# Editing a nanobody against molybdopterin synthase sulfur carrier subunit

Target, molybdopterin synthase sulfur carrier subunit: MNVRYFAAARAAAGVDEERFELPAGSTVESLLAAVLDVERPGPPAGTPPLDRILARSSFLLNEVAVRDRTTVLAAGDVVDVLPPFAGG

Starting nanobody, numbered sequentially rather than by an antibody scheme: QVQLQESGGGLVQPGGSLRLSCAASGFTFSRYFMSWVRQAPGEGREWVSSIVRDGSGSYYADSVKGRFTIARDNVKNTLYLLMDSLKSDDTAVYYCARIESGPHLSPSWGQGTQVTVSS

A model of the two together, with the target as the first chain:
């Protein structure tokens, strides 16, 4: 699976994109657990930790909105991490 | 060299229990997200369960929720799968997997341990 990070998620993750080799049948939830489990440099000053950002983010699976984090993934899937807009 | 060695498989009757172990060596076990996967005859490998580095979070395929428990001992460098209420559909070779992320991906697998659930 590939994860693409946008906006604050990119800043907190420290990369634009990551590839994870999770077994077939893994879910969006287990992928996000793996994302949070990566050892990373701390976030830049003024950027919330990645776990806080993901808690408020929405997600696309192959450009389709994820409604349920138990959605099953396949090896070539792409997940986009979309934090909410600032201001609110 | 990364080594993963599964054990604890065997033949059990439906409703039975087993505990699988995976001994890890050649890497810093406590720094890795770990998974169990299984492969039934004639099928591809299927995700069973995963656990975060410090053991504080665990995740399960729907087919095993409530019946299987993943655990890790980062002092003994060992991953476990506690299997209860076994069904014939659980018959498979079970593999321990070290999960990697980033630009260079090559998950490490053990040799597997056979679990057979038969009346």
């Amino acid at each position: 699976m590939n994860v693409r990070y946008f906006a604050a998620a990119r800043a907190a993750a420290g990369v634009d994109e990551e590839r994870f080799e999770l077994p077939a049948g893994s879910t969006v939830e287990s992928l996000l657990a793996a994302v949070l489990d990566v050892e990373r440099p701390g976030p830049p000053a003024g950027t919330p930790p990645l776990d806080r950002i993901l808690a408020r983010s929405s997600f696309l699976l192959n450009e389709v909105a994820v409604r349920d984090r138990t959605t099953v993934l396949a090896a070539g899937d792409v997940v986009d991490v979309l934090p909410p807009f600032a201001g609110g | 060299q990364v080594q993963l060695q599964e054990s604890g498989g065997g033949l059990v009757q439906p409703g039975g229990s087993l505990r699988l172990s995976c001994a890890a060596s050649g890497f810093t076990f406590s720094r890795y997200f770990m998974s169990w996967v299984r492969q039934a005859p004639g099928e591809g490998r299927e995700w069973v369960s995963s656990i975060v580095r410090d053991g504080s979070g665990s995740y399960y395929a729907d087919s095993v929720k409530g019946r299987f428990t993943i655990a890790r001992d980062n002092v003994k460098n060992t991953l476990y799968l506690l299997m209860d209420s076994l069904k014939s559909d659980d018959t498979a070779v079970y593999y321990c997997a070290r999960i990697e992320s980033g630009p260079h991906l090559s998950p490490s697998w053990g040799q597997g341990t056979q679990v057979t659930v038969s009346s």

All structures and binding outcomes here come from computation, and none has been measured.

## 1. Val52Arg + Ser101Pro + Pro107Ile

The first mutant is Val52Arg + Ser101Pro + Pro107Ile, and predicted binding improves over the start. In CDR2, Val52 touches only target Asp37, whereas arginine forms a salt bridge with it and also lies against Ala33 and Leu36 on the same helix. In CDR3, Pro101 keeps the contact with target Phe20 and adds Val38, while Ile107 still meets target Glu21. Charge pairing and wider packing plausibly both help. This becomes the working design.

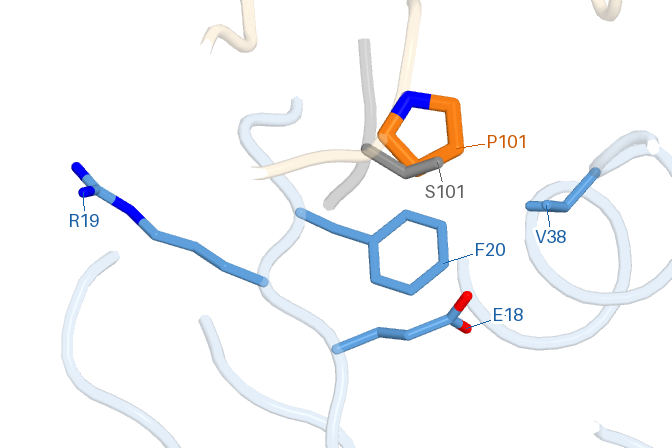
Ser101Pro near target Glu18, Arg19, Phe20 and Val38, with the old side chain gray, the new one orange and target residues blue. Each close-up shows one of several predicted models, with close polar atoms joined by dashes; the text follows the consensus of the predictions, so the two can differ.

## 2. Arg31Tyr + Phe33Tyr + Ile99Ala + Ile107Asn

In mutant Arg31Tyr + Phe33Tyr + Ile99Ala + Ile107Asn, predicted binding is greatly diminished. No reliable pose emerges, so only the old contacts offer clues. Binder Phe33 rests on target Ala33, Ala34 and Asp37, where an added hydroxyl may fit poorly. Binder Ile99 covers target Leu22 and Pro23, which alanine might not reach. The edits are dropped.

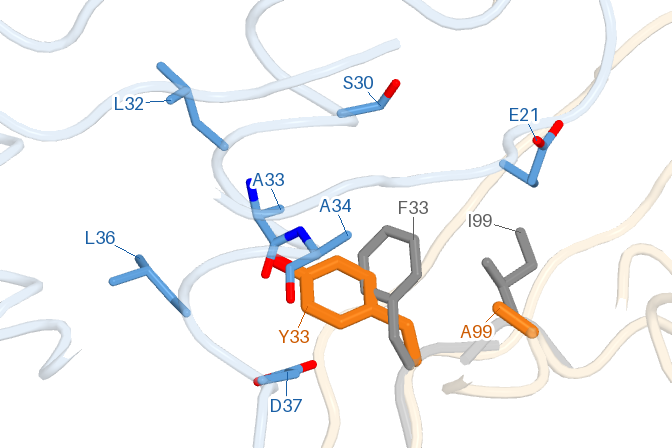
Phe33Tyr and Ile99Ala, overlaid on the earlier pose, near target Glu21, Ala33, Ala34 and Asp37.

## 3. Arg31Lys + Tyr32Ser + Arg53Lys + Gly102Val

The call for Arg31Lys + Tyr32Ser + Arg53Lys + Gly102Val is that predicted binding is up. In CDR1, Arg31 only grazes target Asp37 and Glu39, while Lys31 forms a salt bridge with Glu39. Binder Lys53 keeps a backbone hydrogen bond to target Asp37 but loses the arginine's salt bridges. Neither Ser32 nor Val102 holds a lasting contact with the target. With both gains and losses, the contacts single out no cause. All four edits enter the working design.

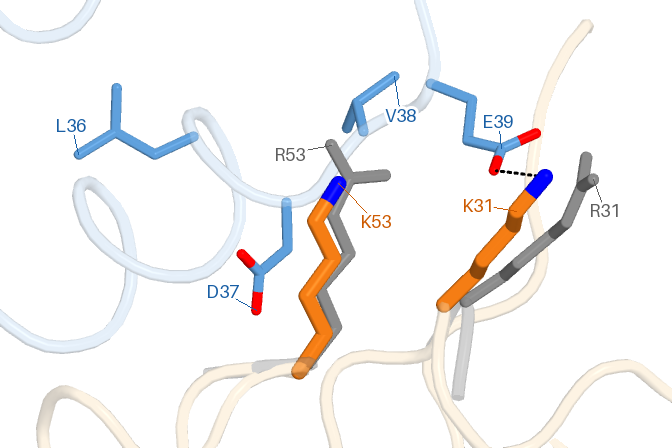
Arg53Lys and Arg31Lys beside target Leu36, Asp37, Val38 and Glu39.

## 4. Arg52Leu + Ile107Pro

Relative to the working design, Arg52Leu + Ile107Pro greatly weakens the modelled association. Binder Leu52 still touches target Asp37, but cannot pair with its charge and no longer reaches target Ala33 or Leu36. Pro107 gives up the isoleucine's packing on target Glu21, Leu22 and Pro23. Either loss could matter, and neither edit is kept.

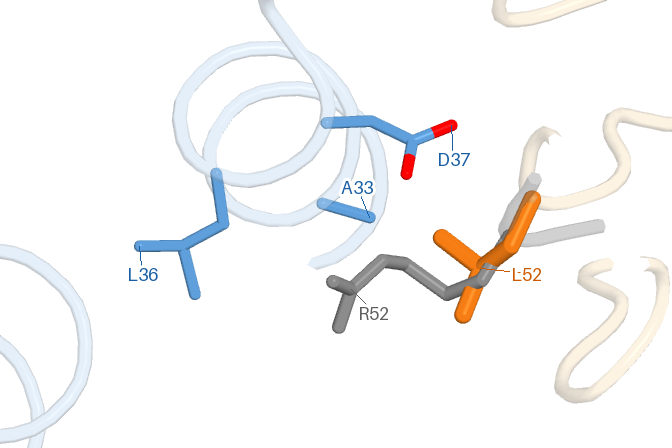
Arg52Leu beside target Ala33, Leu36 and Asp37.

## 5. Lys31Asn + Phe33His + Ile99Tyr + Leu105Phe

With Lys31Asn + Phe33His + Ile99Tyr + Leu105Phe, the binder is predicted to fall far short of the working design. It cannot be placed on the target with confidence. Asn31 lacks the charge that pairs with target Glu39, and His33 offers a more polar ring to the target's alanines. The larger rings at binder positions 99 and 105 might crowd target Leu22 and Phe20. The mutant is discarded.

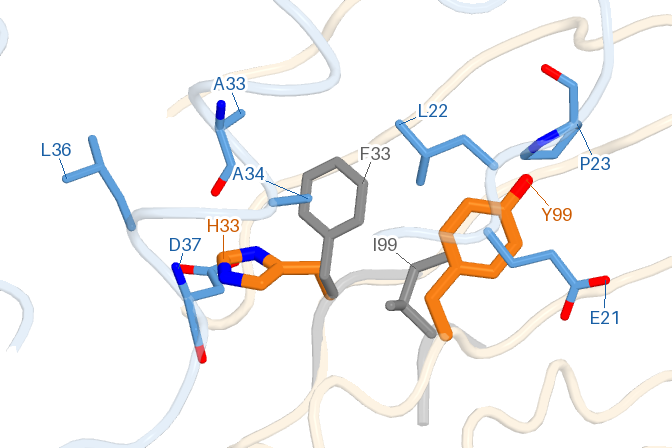
Phe33His and Ile99Tyr, overlaid on the earlier pose, near target Leu22, Pro23, Ala33 and Ala34.

## 6. Leu105Pro + Ile107Pro

Next is Leu105Pro + Ile107Pro, and predicted binding holds. Binder Leu105 lies against target Phe20 and shares a backbone hydrogen bond with target Glu21. Pro105 loses both, and Pro107 only brushes that glutamate, while binder Pro101 picks up target Glu18. This end of CDR3 seems forgiving, which casts suspicion on Arg52Leu in mutant 4. The working design stays.

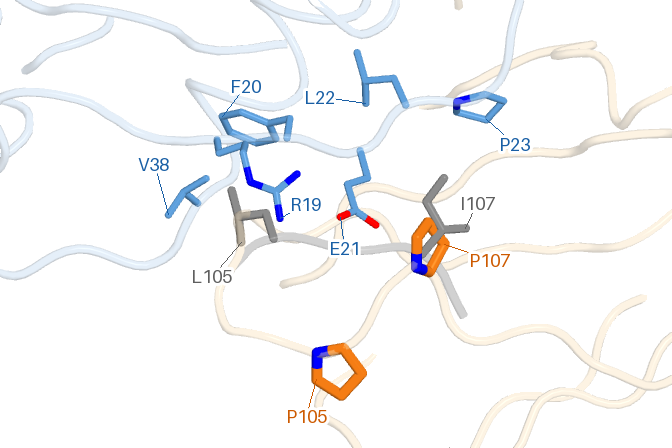
Ile107Pro and Leu105Pro along target Arg19 to Pro23, with target Val38.

## 7. Phe33Ser + Lys53Asn + Leu105Gln

Mutant Phe33Ser + Lys53Asn + Leu105Gln has sharply diminished predicted binding, and no dependable pose. Serine is probably too small and polar to replace the binder's ring over target Ala33, Ala34 and Asp37. Binder position 105 has just tolerated proline, making it a weaker suspect, but the change to Lys53 beside target Asp37 could contribute. Nothing is carried forward.

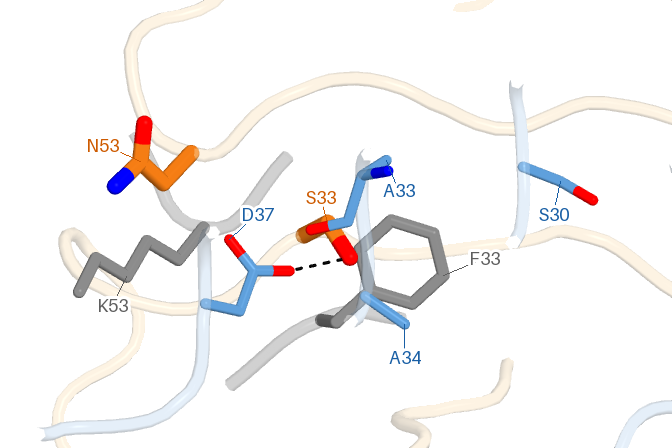
Phe33Ser and Lys53Asn near target Ser30, Ala33, Ala34 and Asp37.

## 8. Arg52Thr + Ile107Pro

Here is the call for Arg52Thr + Ile107Pro: predicted binding is far down. Short, neutral Thr52 touches target Asp37 but loses the salt bridge and the packing on target Ala33 and Leu36. Binder Pro107 still meets target Glu21 and is tolerated in mutant 6, so the missing arginine is the likelier cause. The working design is unchanged.

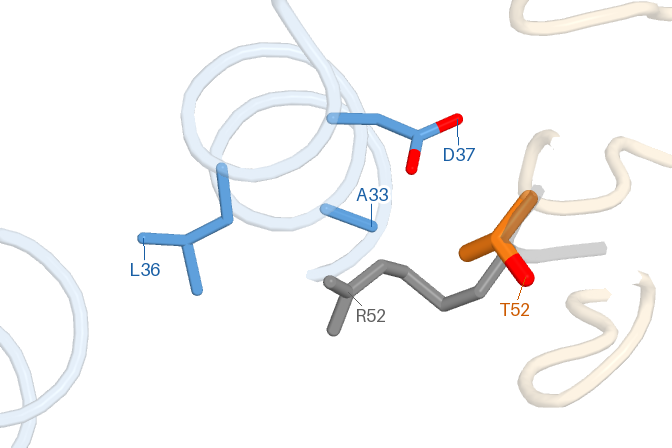
Arg52Thr beside target Ala33, Leu36 and Asp37.

## 9. Phe33Met + Lys53Asn + His104Tyr + Ser106Tyr

Compared with the working design, Phe33Met + Lys53Asn + His104Tyr + Ser106Tyr greatly weakens the computed association. Binder Met33 touches the same helix residues as phenylalanine, and Asn53 adds a hydrogen bond to target Asp37. Tyr104 skims target Arg19, and Tyr106 meets target Glu21 more lightly than serine does. These contacts do not explain so large a drop, although flexible methionine may be a poor substitute for a flat ring. The edits are dropped.

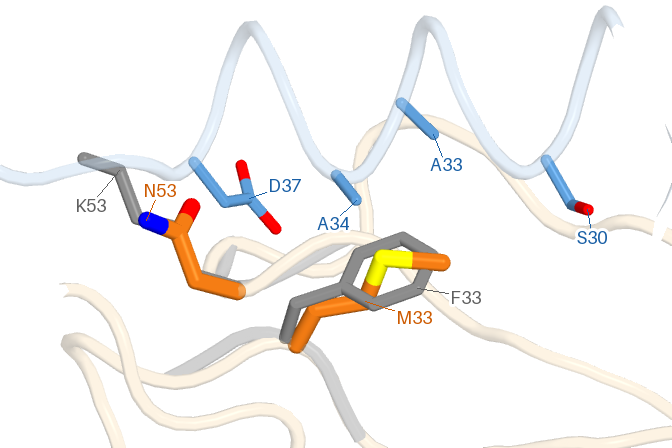
Phe33Met and Lys53Asn near target Ser30, Ala33, Ala34 and Asp37.

## 10. Phe33Tyr + Arg52Thr

With Phe33Tyr + Arg52Thr, the binder is predicted to underperform the working design by a wide margin. Its pose is uncertain. Both original side chains press on target Ala33 and Asp37, so the edits probably disturb the same patch. Because Arg52Thr also appears in mutant 8, the tyrosine's own cost remains unknown. Neither edit is kept.

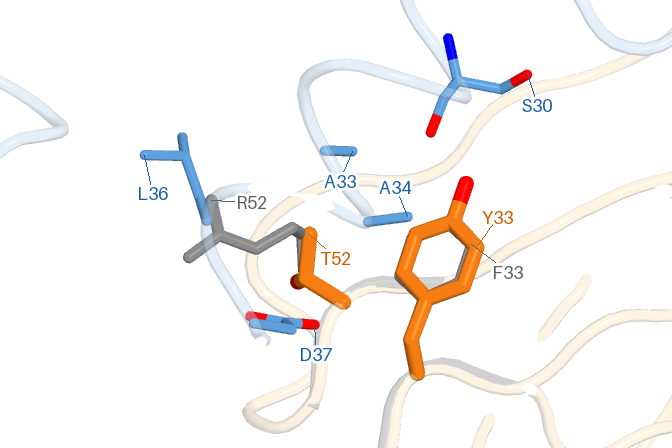
Phe33Tyr and Arg52Thr, overlaid on the earlier pose, near target Ala33, Ala34, Leu36 and Asp37.

## 11. Phe33Pro + Arg52Tyr + Ser106Thr

For Phe33Pro + Arg52Tyr + Ser106Thr, predicted binding worsens greatly, and no trustworthy pose results. Pro33 removes the binder's aromatic cover from the target helix and may strain the backbone, while Tyr52 offers target Asp37 no positive charge. Ser106Thr, beside target Glu21, is chemically milder, but its effect cannot be separated. The working design stands.

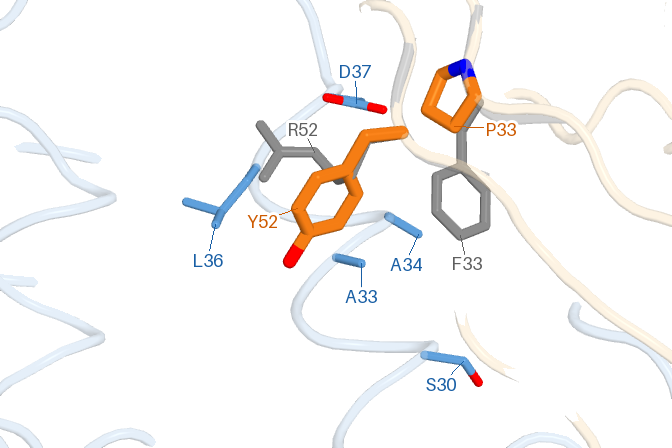
Arg52Tyr and Phe33Pro, overlaid on the earlier pose, near target Ala33, Ala34, Leu36 and Asp37.

## 12. His104Tyr + Ile107Tyr

In mutant His104Tyr + Ile107Tyr, predicted binding is preserved. Binder position 104 makes no persistent contact with either ring. Tyr107 keeps target Pro23 but loses Glu21 and Leu22, again suggesting that the exact packing here matters little. With no clear gain, the edits are left out.

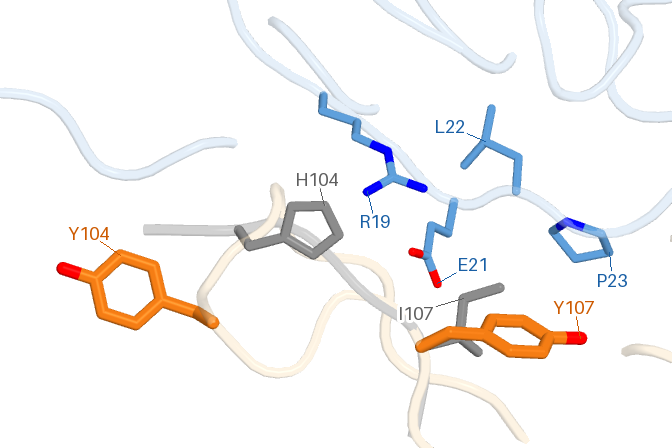
Ile107Tyr and His104Tyr near target Arg19, Glu21, Leu22 and Pro23.

## 13. Lys31Asn + Arg52Lys

The call for Lys31Asn + Arg52Lys is that predicted binding is steeply down. Binder Asn31 replaces the salt bridge to target Glu39 with a hydrogen bond. Lys52, although positive, touches target Asp37 without a salt bridge and loses target Ala33 and Leu36. Arginine's reach and flat guanidinium group may therefore matter beyond its charge, though either edit could be responsible. Both are discarded.

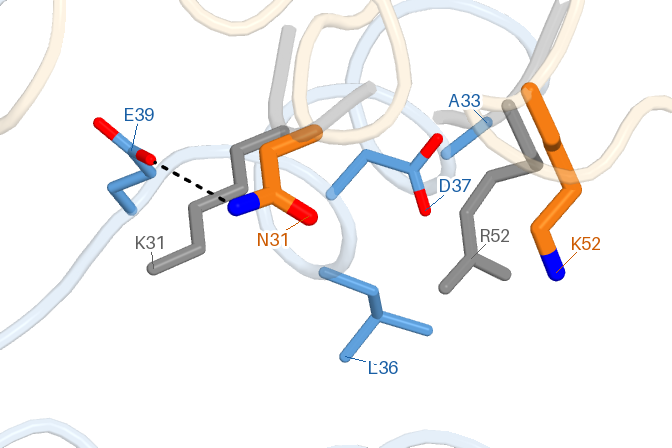
Arg52Lys and Lys31Asn near target Ala33, Leu36, Asp37 and Glu39.

## 14. Lys31Arg + Lys53Arg

Relative to the working design, Lys31Arg + Lys53Arg leaves the modelled association about the same. Binder Arg31 keeps the salt bridge to target Glu39, and Arg53 adds one to target Asp37 without evident benefit. Since this undoes both lysine edits of mutant 3, that gain may owe more to Tyr32Ser or Gly102Val. The lysines stay.

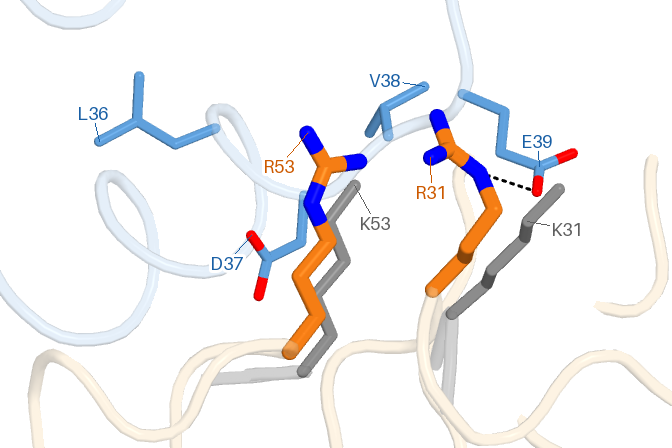
Lys53Arg and Lys31Arg beside target Leu36, Asp37, Val38 and Glu39.

## 15. Lys53Arg + Leu105His

With Lys53Arg + Leu105His, the binder is predicted to perform like the working design. Arg53 gains a salt bridge to target Asp37 and a hydrogen bond to its backbone. His105 retains the leucine's contacts, hydrogen bonds to target Glu18 and reaches target Val38. The cost of stripping water from these polar groups may cancel their benefit. The edits are not adopted.

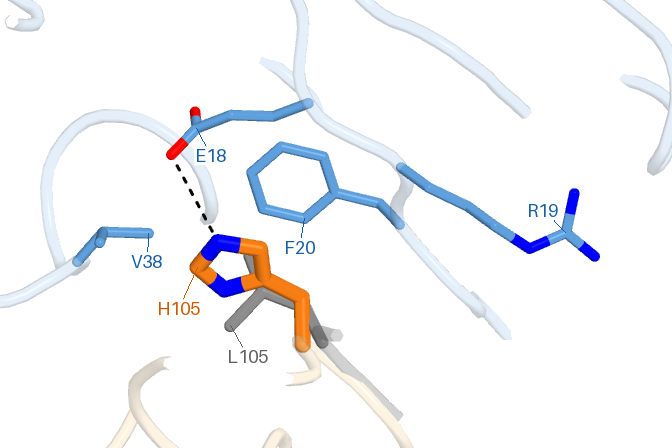
Leu105His near target Glu18, Arg19, Phe20 and Val38.

## 16. Glu100Ala + Pro103Ser

Next is Glu100Ala + Pro103Ser, and predicted binding improves. Neither original residue has a stable target contact; Ala100 only brushes target Phe20, and Ser103 still has none. Nearby, binder Pro101 gains target Glu18 and Val102 gains target Phe20, while Ile99 loses target Leu22 and Ile107 loses target Leu22 and Pro23. Removing proline may let CDR3 settle differently, and removing a negative charge may suit this acidic surface. Both edits join the working design.

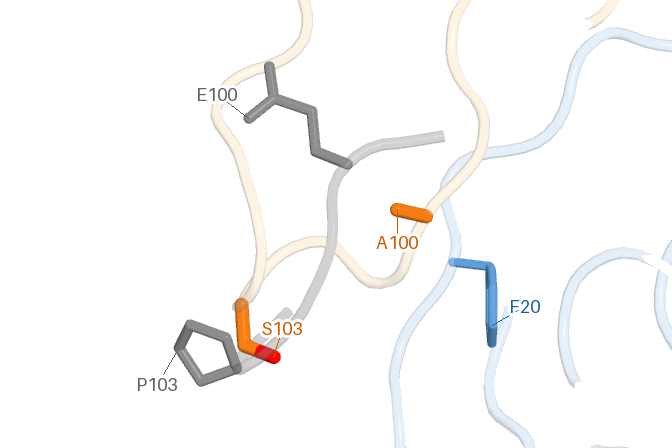
Glu100Ala and Pro103Ser near target Phe20, with the old binder overlaid on the new pose.

## 17. Phe33Arg + Pro101Met + Val102Arg + Ile107Tyr

In mutant Phe33Arg + Pro101Met + Val102Arg + Ile107Tyr, predicted binding is greatly diminished, with no reliable pose. Binder Arg33 would put a charge over the target's alanines. The CDR3 edits may also upset the fit of Pro101 on target Glu18, Phe20 and Val38, and of Val102 along target Arg19 to Glu21. The causes cannot be separated, and the mutant is dropped.

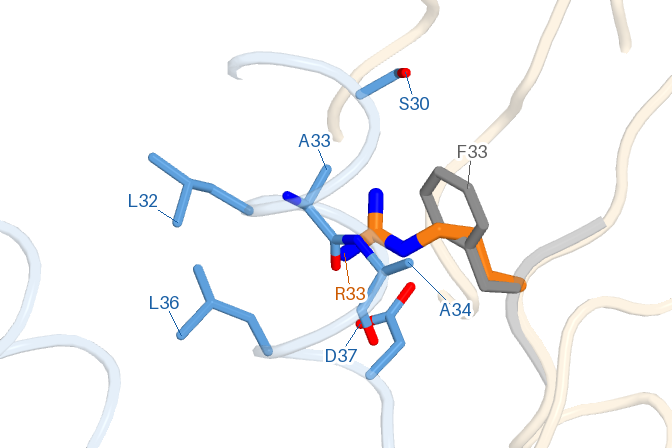
Phe33Arg, overlaid on the earlier pose, near target Ser30, Ala33, Ala34 and Asp37.

## What this target wants from a binder

The best design is mutant 16, which also carries the edits of mutants 1 and 3. It is predicted to bind far better than the start, with a confidently modelled interface.

Final sequence: QVQLQESGGGLVQPGGSLRLSCAASGFTFSKSFMSWVRQAPGEGREWVSSIRKDGSGSYYADSVKGRFTIARDNVKNTLYLLMDSLKSDDTAVYYCARIAPVSHLSISWGQGTQVTVSS

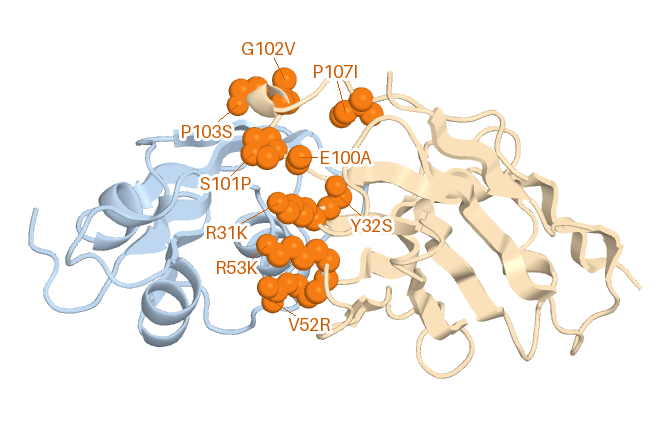
The final complex, with the target pale blue, the binder pale orange and side chains that differ from the start as orange spheres.

Against the target helix bearing Ala33, Ala34, Leu36 and Asp37, the predictions favor binder Phe33 for flat, nonpolar cover and Arg52 for packing combined with a salt bridge. Every mutant that replaces either fares far worse, though always alongside other edits. Lysine and arginine both serve at binder positions 31 and 53, facing target Glu39 and Asp37.

Along the target strand from Glu18 to Glu21, the predictions favor a CDR3 with compact, nonpolar Pro101 and Val102, flanked by Ala100 and Ser103. Val102 also shares a backbone hydrogen bond with target Arg19. Binder positions 104, 105 and 107 accept varied side chains in the designs tested. Framework residues Val37 and Trp47 rest on the target loop around Pro23, and binder Tyr59 on the helix, but these are never edited, so their preferences are unknown.

The predictions argue against small, polar or charged replacements for binder Phe33, against any tested substitute for Arg52, even lysine, and against assuming that extra polar contacts will bring a gain.